Biochemist: A methionine on a helix, flanked by arginines, marks this site on the target, Cyclic-phosphate processing Receiver domain-containing protein. The binder is a 90-residue minibinder.

The target sequence is MTQFKLWIDDMREPPENEPKYTFDNSGWLWCRSTKEAITAIRMYDRSFNAETILIDLDHDSGTYQDEGGDYINILNWLEASGMVDTGYFFHIHSMNPVGVQNMRAIIEHNGWREVK

The starting binder is MSDEEVLKLLKLIAKGTMKAVKEPISEEEFLKKVKFSLLAYYLLKKGGLNISEEELEKILDKAEKEVEMFKDKILEVYKEEKEKKLKELQ

Computed backbone of the complex, before any changes:
């Protein structure tokens, strides 16, 4: 089973490997802005390159805030788009407890799947 | 890019795709990987993931049409590379 993995963080690198900027599903695709993340999700949705998608988010977009705001906006966009299906998995790696609570509320409200 | 240039690029992508995969893949899965790689190529030419929604839609549609247009020639590469891999395992 193939999985398209998005690591969404302004400064912290993906955990397991050096950052991957390739679209071959061999590692994490590092997105630094909300705009970049939305583009990557649309590529997944349109291409069906992988069977599932894992979206692993920080909350604070830092210096990339001008490129789509804080990362909760990715979840707001997904809610409005109706694109999320059983292939979508979410993880939150933020240390911002209010941000985590707010993002988790969206995930739970929509019945989306959060992984540990 | 001309049709000739697109086909040349697609053949390079197809060969690279077959070299990168470790396990046998079907024609359908191969074509999906080639389409994704072509999409990634056009995206990077436009400056990466930071593009407008309108430009993204154009790139998505373009990649879909071009893979379909050259499907038979892309599959010729798939078959050639599949046979090469089988000989390497023997």

How do they meet?

Structural biologist: The complexes are models, so every binding outcome is a prediction rather than a measurement. That methionine is M43, and the binder's second helix meets it with F36, L39 and L43. The following loop rests L49 against target L29, E36 and T39, while the third helix offers acidic side chains to target R42 and R46.

Biochemist: What happens with the binder swaps L39M and E53D?

Structural biologist: They are predicted to improve binding greatly. Residue 39 trades target M43 for R46, and on the third helix D53 forms a salt bridge with target R42, which the glutamate only grazes. The binder also repositions, pairing its E64 with target R46. Better charge pairing may contribute, though neither swap can be credited alone. This variant becomes the current lead.

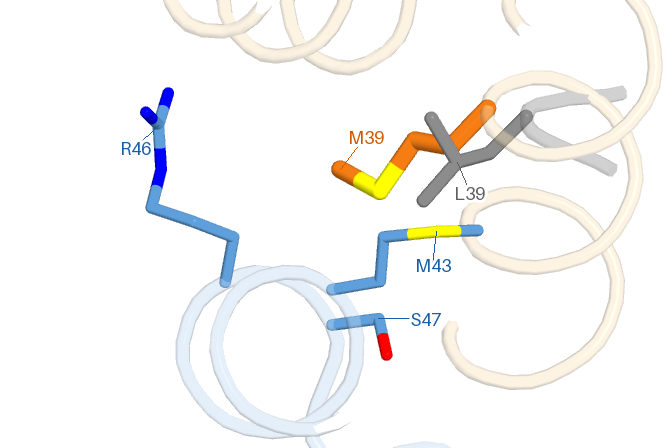
L39M near target M43, R46 and S47, with the old side chain gray, the new one orange and target residues blue. Throughout, dashed lines are the polar contacts of just the one model drawn; the text goes by what most predictions agree on, which may be fewer bonds.

Biochemist: And K33Y with F36Y, both on the second helix?

Structural biologist: The predicted effect is strongly negative. Residue 33 gives up a hydrogen bond to the backbone of target N49 for one to T2. Y36 keeps the phenylalanine's target neighbors, F4, M43, S47 and N49, and adds F23 as the binder shifts. Burying a hydroxyl may be costly, but so may losing the lysine.

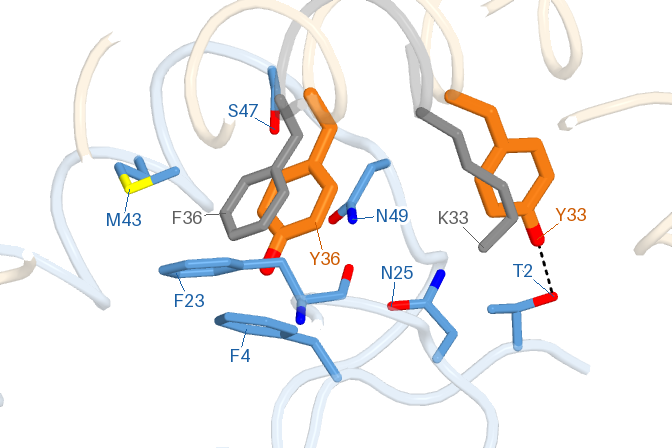
F36Y and K33Y with target T2, F4, F23, M43 and N49.

Biochemist: What about F36L and E57M?

Structural biologist: They are expected to hurt a great deal. In an altered pose, L36 retains only target N49 from the ring's former partners. M57 lies against target R46 but, being uncharged, forfeits the salt bridges to R42 and R46. Either loss could matter.

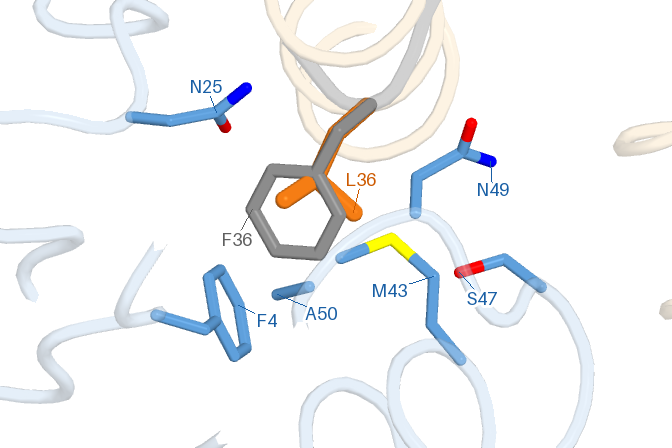
F36L near target F4, M43 and N49, with the old binder laid onto the new pose.

Biochemist: How do S37N and A40Y fare?

Structural biologist: This pair is predicted to boost binding. On the second helix, S37 has no stable partner, whereas N37 hydrogen bonds to target N25 and the backbone of F23. Y40 lightly brushes target Y21, L29 and M43, and the first helix's A20 settles against target F23 and D24. The longer amide plausibly helps secure that target loop. Both swaps join the current lead.

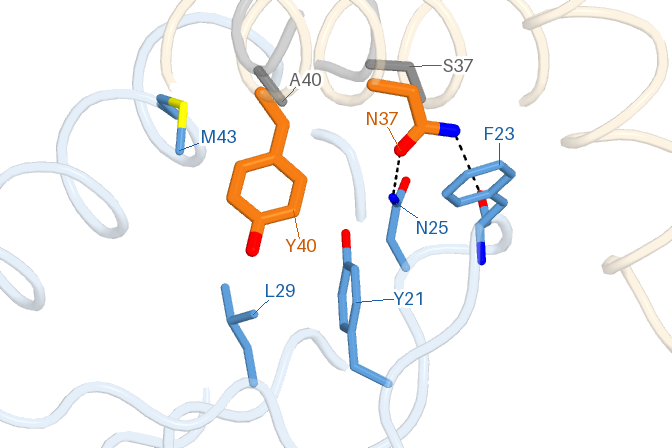
S37N and A40Y with target Y21, F23, N25, L29 and M43.

Biochemist: What do F36P and E57R do?

Structural biologist: They are predicted to impair binding severely, and the binder cannot be placed reliably. Proline removes the ring from target F4 and M43 and tends to break helices, while arginine puts positive charge where the target offers R42 and R46. Both explanations are inferences.

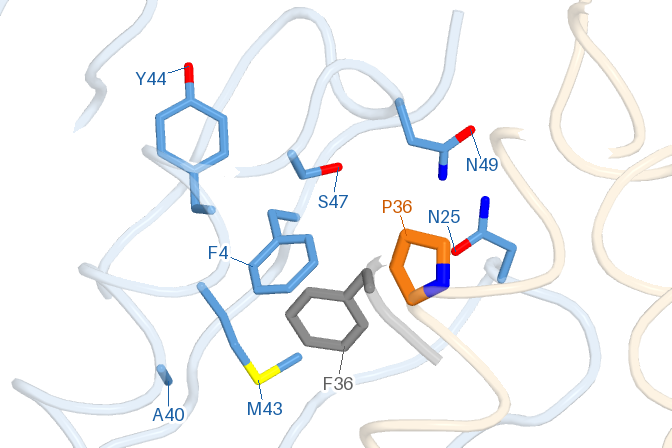
F36P with target F4, M43, S47 and N49.

Biochemist: And A20S with L60F?

Structural biologist: Predicted binding is about the same. S20 keeps target D24 but lets go of F23. On the third helix, F60 holds the leucine's contacts with target M43 and R46 and adds R42, while binder N37 loses its bond to target N25. Position 60 seems to accept a larger hydrophobic group, although gains and losses may cancel. Neither swap is kept.

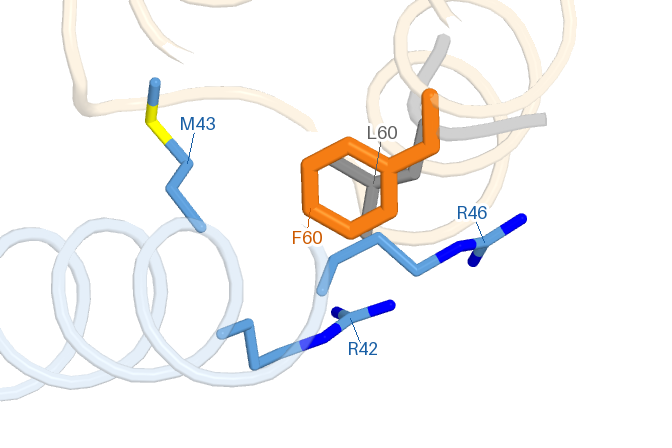
L60F with target R42, M43 and R46.

Biochemist: What comes of L49N and E57Y?

Structural biologist: They are predicted to diminish binding sharply. No dependable arrangement emerges, so only the old contacts offer clues. Binder L49 rests on target E36, and E57 pairs with both target arginines. Making the loop more polar and removing that negative charge could each be responsible.

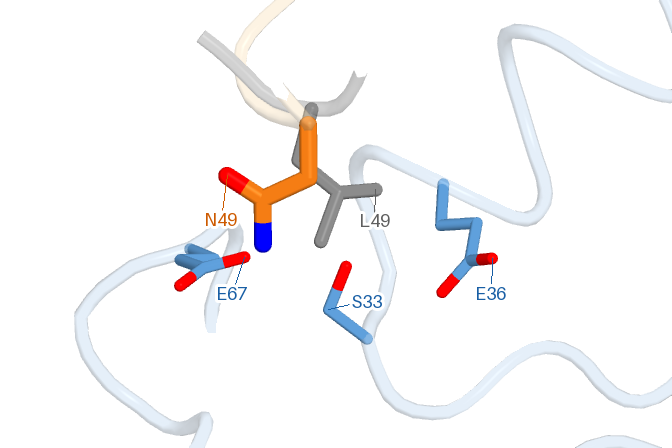
L49N near target S33, E36 and E67, with the variant laid onto the earlier design's pose.

Biochemist: How about L43K and L60P?

Structural biologist: The predicted effect is heavily negative, with the binder's position left uncertain. Both leucines cover target M43 in the current lead. Lysine would bring a charge to that greasy patch, and proline would probably distort the third helix.

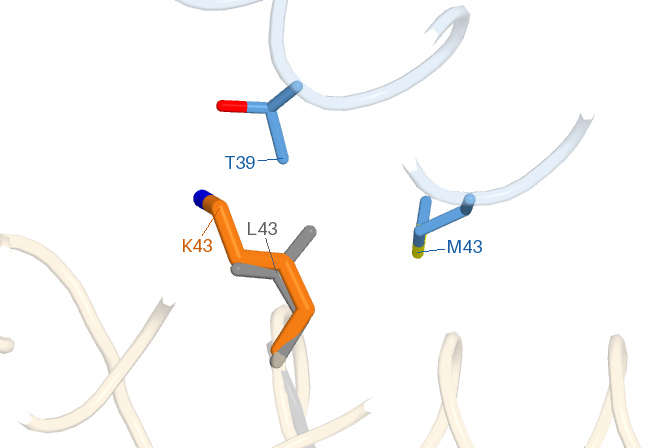
L43K near target T39 and M43, with the variant laid onto the earlier design's pose.

Biochemist: What of the loop swaps V21N and L49D?

Structural biologist: They are expected to hurt. Residue 21 leaves target D24 and only skims P19. As the binder moves, D49 meets target K35 and I38 and makes a backbone hydrogen bond to T39, but binder A20 loses target F23 and D24. The new contacts apparently fail to repay a looser hold on that loop.

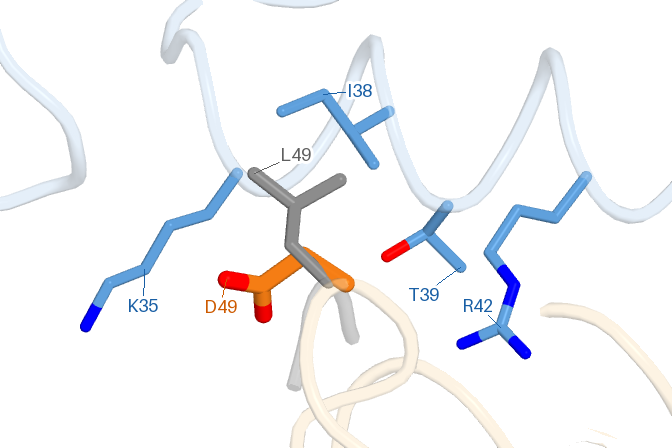
L49D near target K35, I38 and T39, with the old binder laid onto the new pose.

Biochemist: And A20G with D53P?

Structural biologist: The predicted effect is neutral, and the current lead stands. G20 keeps just a faint contact with target D24, P53 gives up the salt bridge to target R42, and binder Y40 closes onto target M43. That suggests the bridge from position 53 is dispensable here.

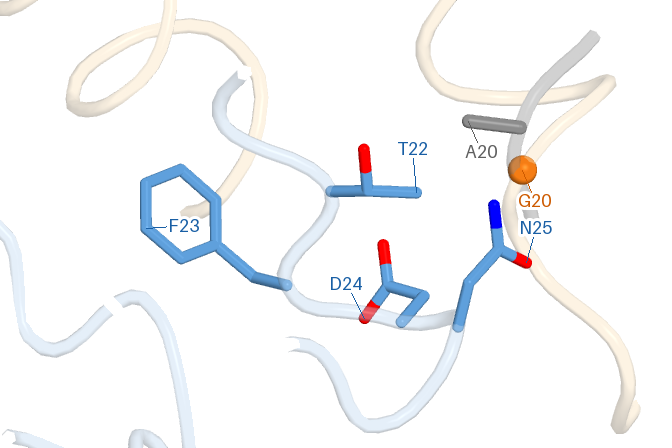
A20G with target T22, F23, D24 and N25.

Biochemist: What happens with L43V and L49M?

Structural biologist: They are predicted to boost binding substantially. Where L49 contacts only target E36, M49 stretches across E36, T39, A40 and M43, with a backbone hydrogen bond to T39. The smaller V43 draws back from target T39 and M43, perhaps making room for the flexible methionine, though the two effects are not separated. Binder K22 also gains a salt bridge to target D24. This variant is now the current lead.

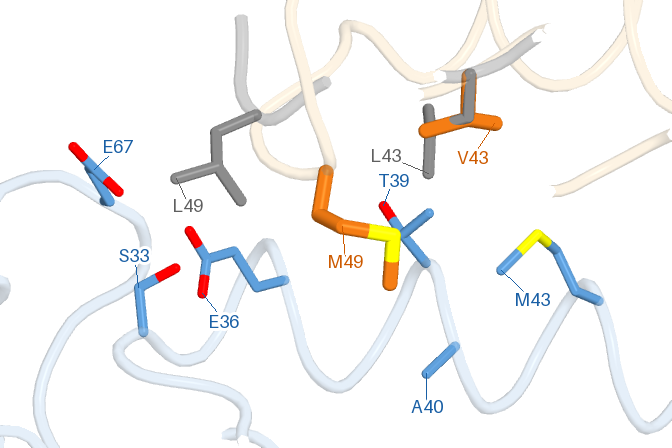
L49M and L43V with target E36, T39, A40 and M43.

Biochemist: How do S52E and L56Y compare with it?

Structural biologist: They are expected to hurt considerably. In the binder's loop, S52 grazes target K35, and E52 finds no lasting partner. On the third helix, Y56 keeps target R42 but loses T39, while binder M49 slips off target M43. The tyrosine may be too bulky for this junction.

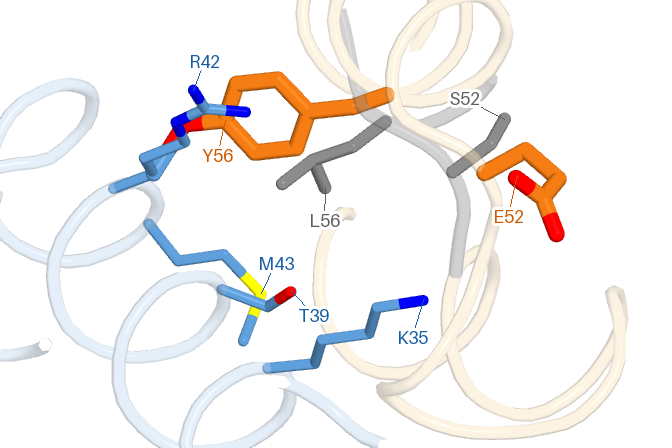
L56Y and S52E with target K35, T39, R42 and M43.

Biochemist: And V43E with M49F?

Structural biologist: The pair is predicted to impair binding markedly. F49 leans on target K35, abandoning the methionine's whole track and the backbone hydrogen bond. E43 presses against target T39 and M43. A rigid ring may fit poorly where a flexible chain lies, and a carboxylate is probably unwelcome beside the target's methionine.

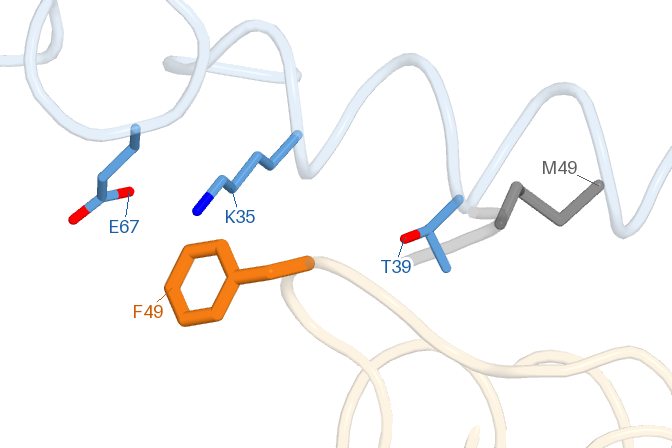
M49F near target K35, T39 and E67, with the old binder laid onto the new pose.

Biochemist: What about K33T and Y40I?

Structural biologist: Their predicted effect is large and negative. K33 hydrogen bonds to the backbones of target D24 and N49, whereas the short threonine makes only glancing contacts. I40 keeps target M43 but loses Y21. Reach seems valuable at one or both positions.

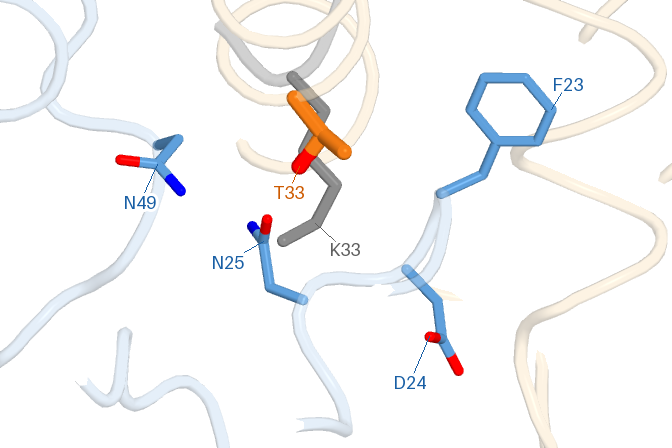
K33T with target F23, D24, N25 and N49.

Biochemist: What do F36E and L60V give?

Structural biologist: They are predicted to diminish binding greatly, and no trustworthy complex results. Glutamate would put a charge where the ring meets target F4 and M43. Valine, shorter and less suited to helices than leucine, may cover target R42, M43 and R46 less well.

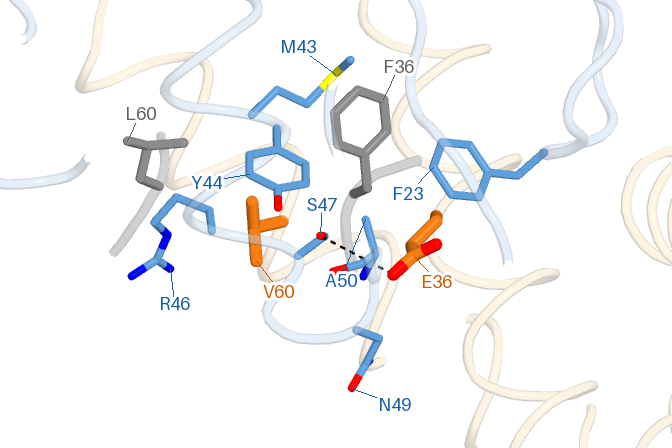
F36E and L60V with target M43, R46, S47 and N49.

Biochemist: And K32V with N37W?

Structural biologist: These are expected to hurt badly. V32 still touches target F48, and W37 spreads over target Y21, T22 and F23, hydrogen bonding to the backbone of the latter two. Those contacts alone do not explain the result. Elsewhere, binder V21 and K22 lose target D24, and K33 loses its bond to target N49, so the large ring may displace its neighbors.

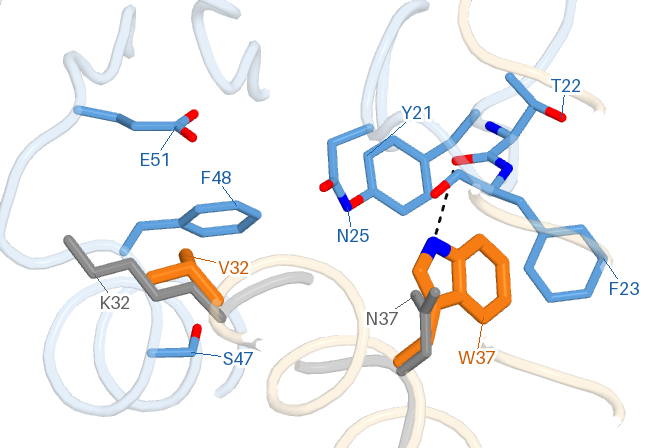
N37W and K32V with target Y21, T22, F23 and F48.

Biochemist: How about F36T and L60S?

Structural biologist: They are predicted to impair binding severely, leaving no convincing placement. Both replace a sizable hydrophobic group with a small polar one, presumably uncovering target M43 from two sides.

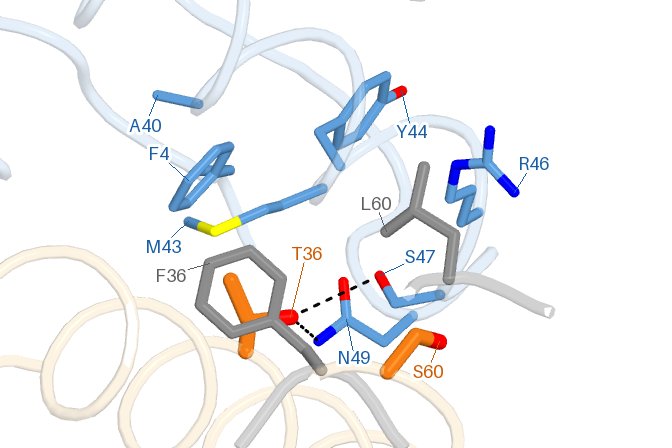
F36T and L60S with target F4, M43, R46 and N49.

Biochemist: What about F36S with E64Y?

Structural biologist: The predicted effect is strongly negative. The binder shifts, and S36 hydrogen bonds to the backbone of target F48 and stays by N49, but loses F4 and M43. On the third helix, Y64 merely brushes target R46 in place of a salt bridge. The new hydrogen bond appears to be poor compensation.

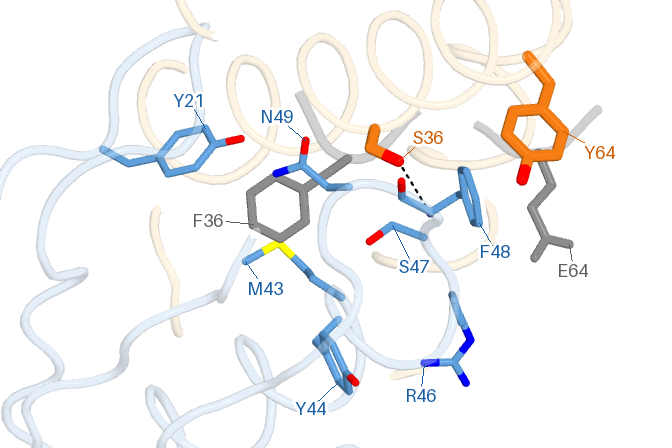
F36S and E64Y with target M43, R46, F48 and N49.

Biochemist: And A20N with M49T?

Structural biologist: They are predicted to diminish binding. N20 exchanges the alanine's close fit against target F23 and D24 for light contacts along that loop. T49 only skims target K35 and E67, and is probably too short to follow the methionine's path to target M43.

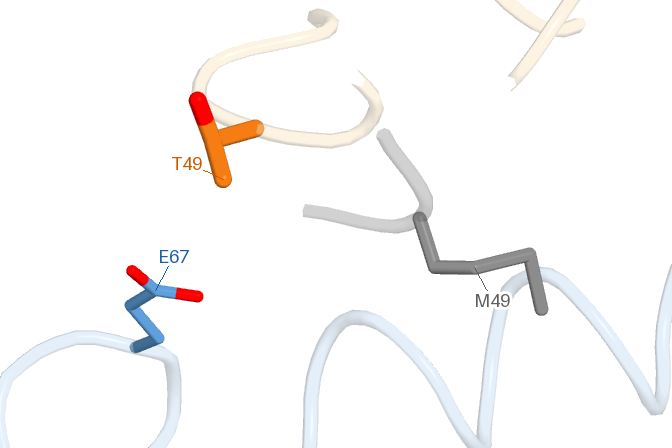
M49T near target E67, with the old binder laid onto the new pose.

Biochemist: Which design ranks best overall?

Structural biologist: The current lead, carrying S37N, L39M, A40Y, L43V, L49M and E53D. It is predicted to bind far better than the start, with a confidently modeled interface.

Its sequence is MSDEEVLKLLKLIAKGTMKAVKEPISEEEFLKKVKFNLMYYYVLKKGGMNISDEELEKILDKAEKEVEMFKDKILEVYKEEKEKKLKELQ

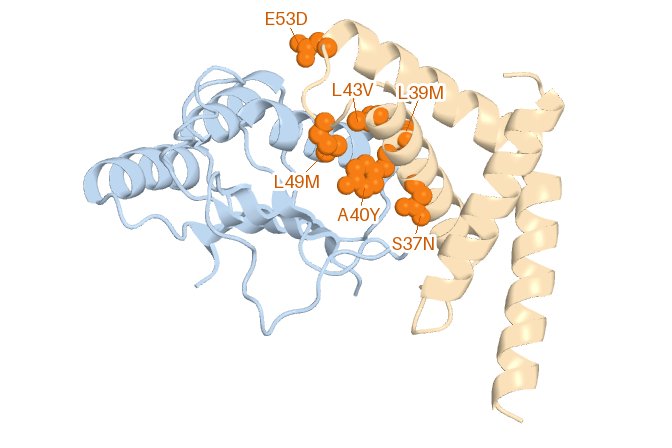
The whole final complex, with the target pale blue, the binder pale orange and side chains that differ from the start as orange spheres.

Biochemist: So what does this target want from a binder?

Structural biologist: The predictions favor hydrophobic cover around target M43, supplied by binder F36, M39, Y40, M49 and L60. Every variant replacing F36 fares much worse, even with tyrosine, although the swaps come in pairs, so single-position preferences remain inferences. Position 49 does best as a flexible methionine alongside a small V43, position 56 suits leucine, and position 60 takes leucine or phenylalanine.

Around that core, they favor acidic residues at binder 57, 61 and 64 facing the target's arginines, with the long K33 and compact N37 hydrogen bonding to the target's loops. Binder positions 20 and 53 look more forgiving. They disfavor charged or small polar groups in the hydrophobic center, proline at 36 or 60, bulky rings at 37, 49 or 56, and giving up the negative charge at 57 or 64.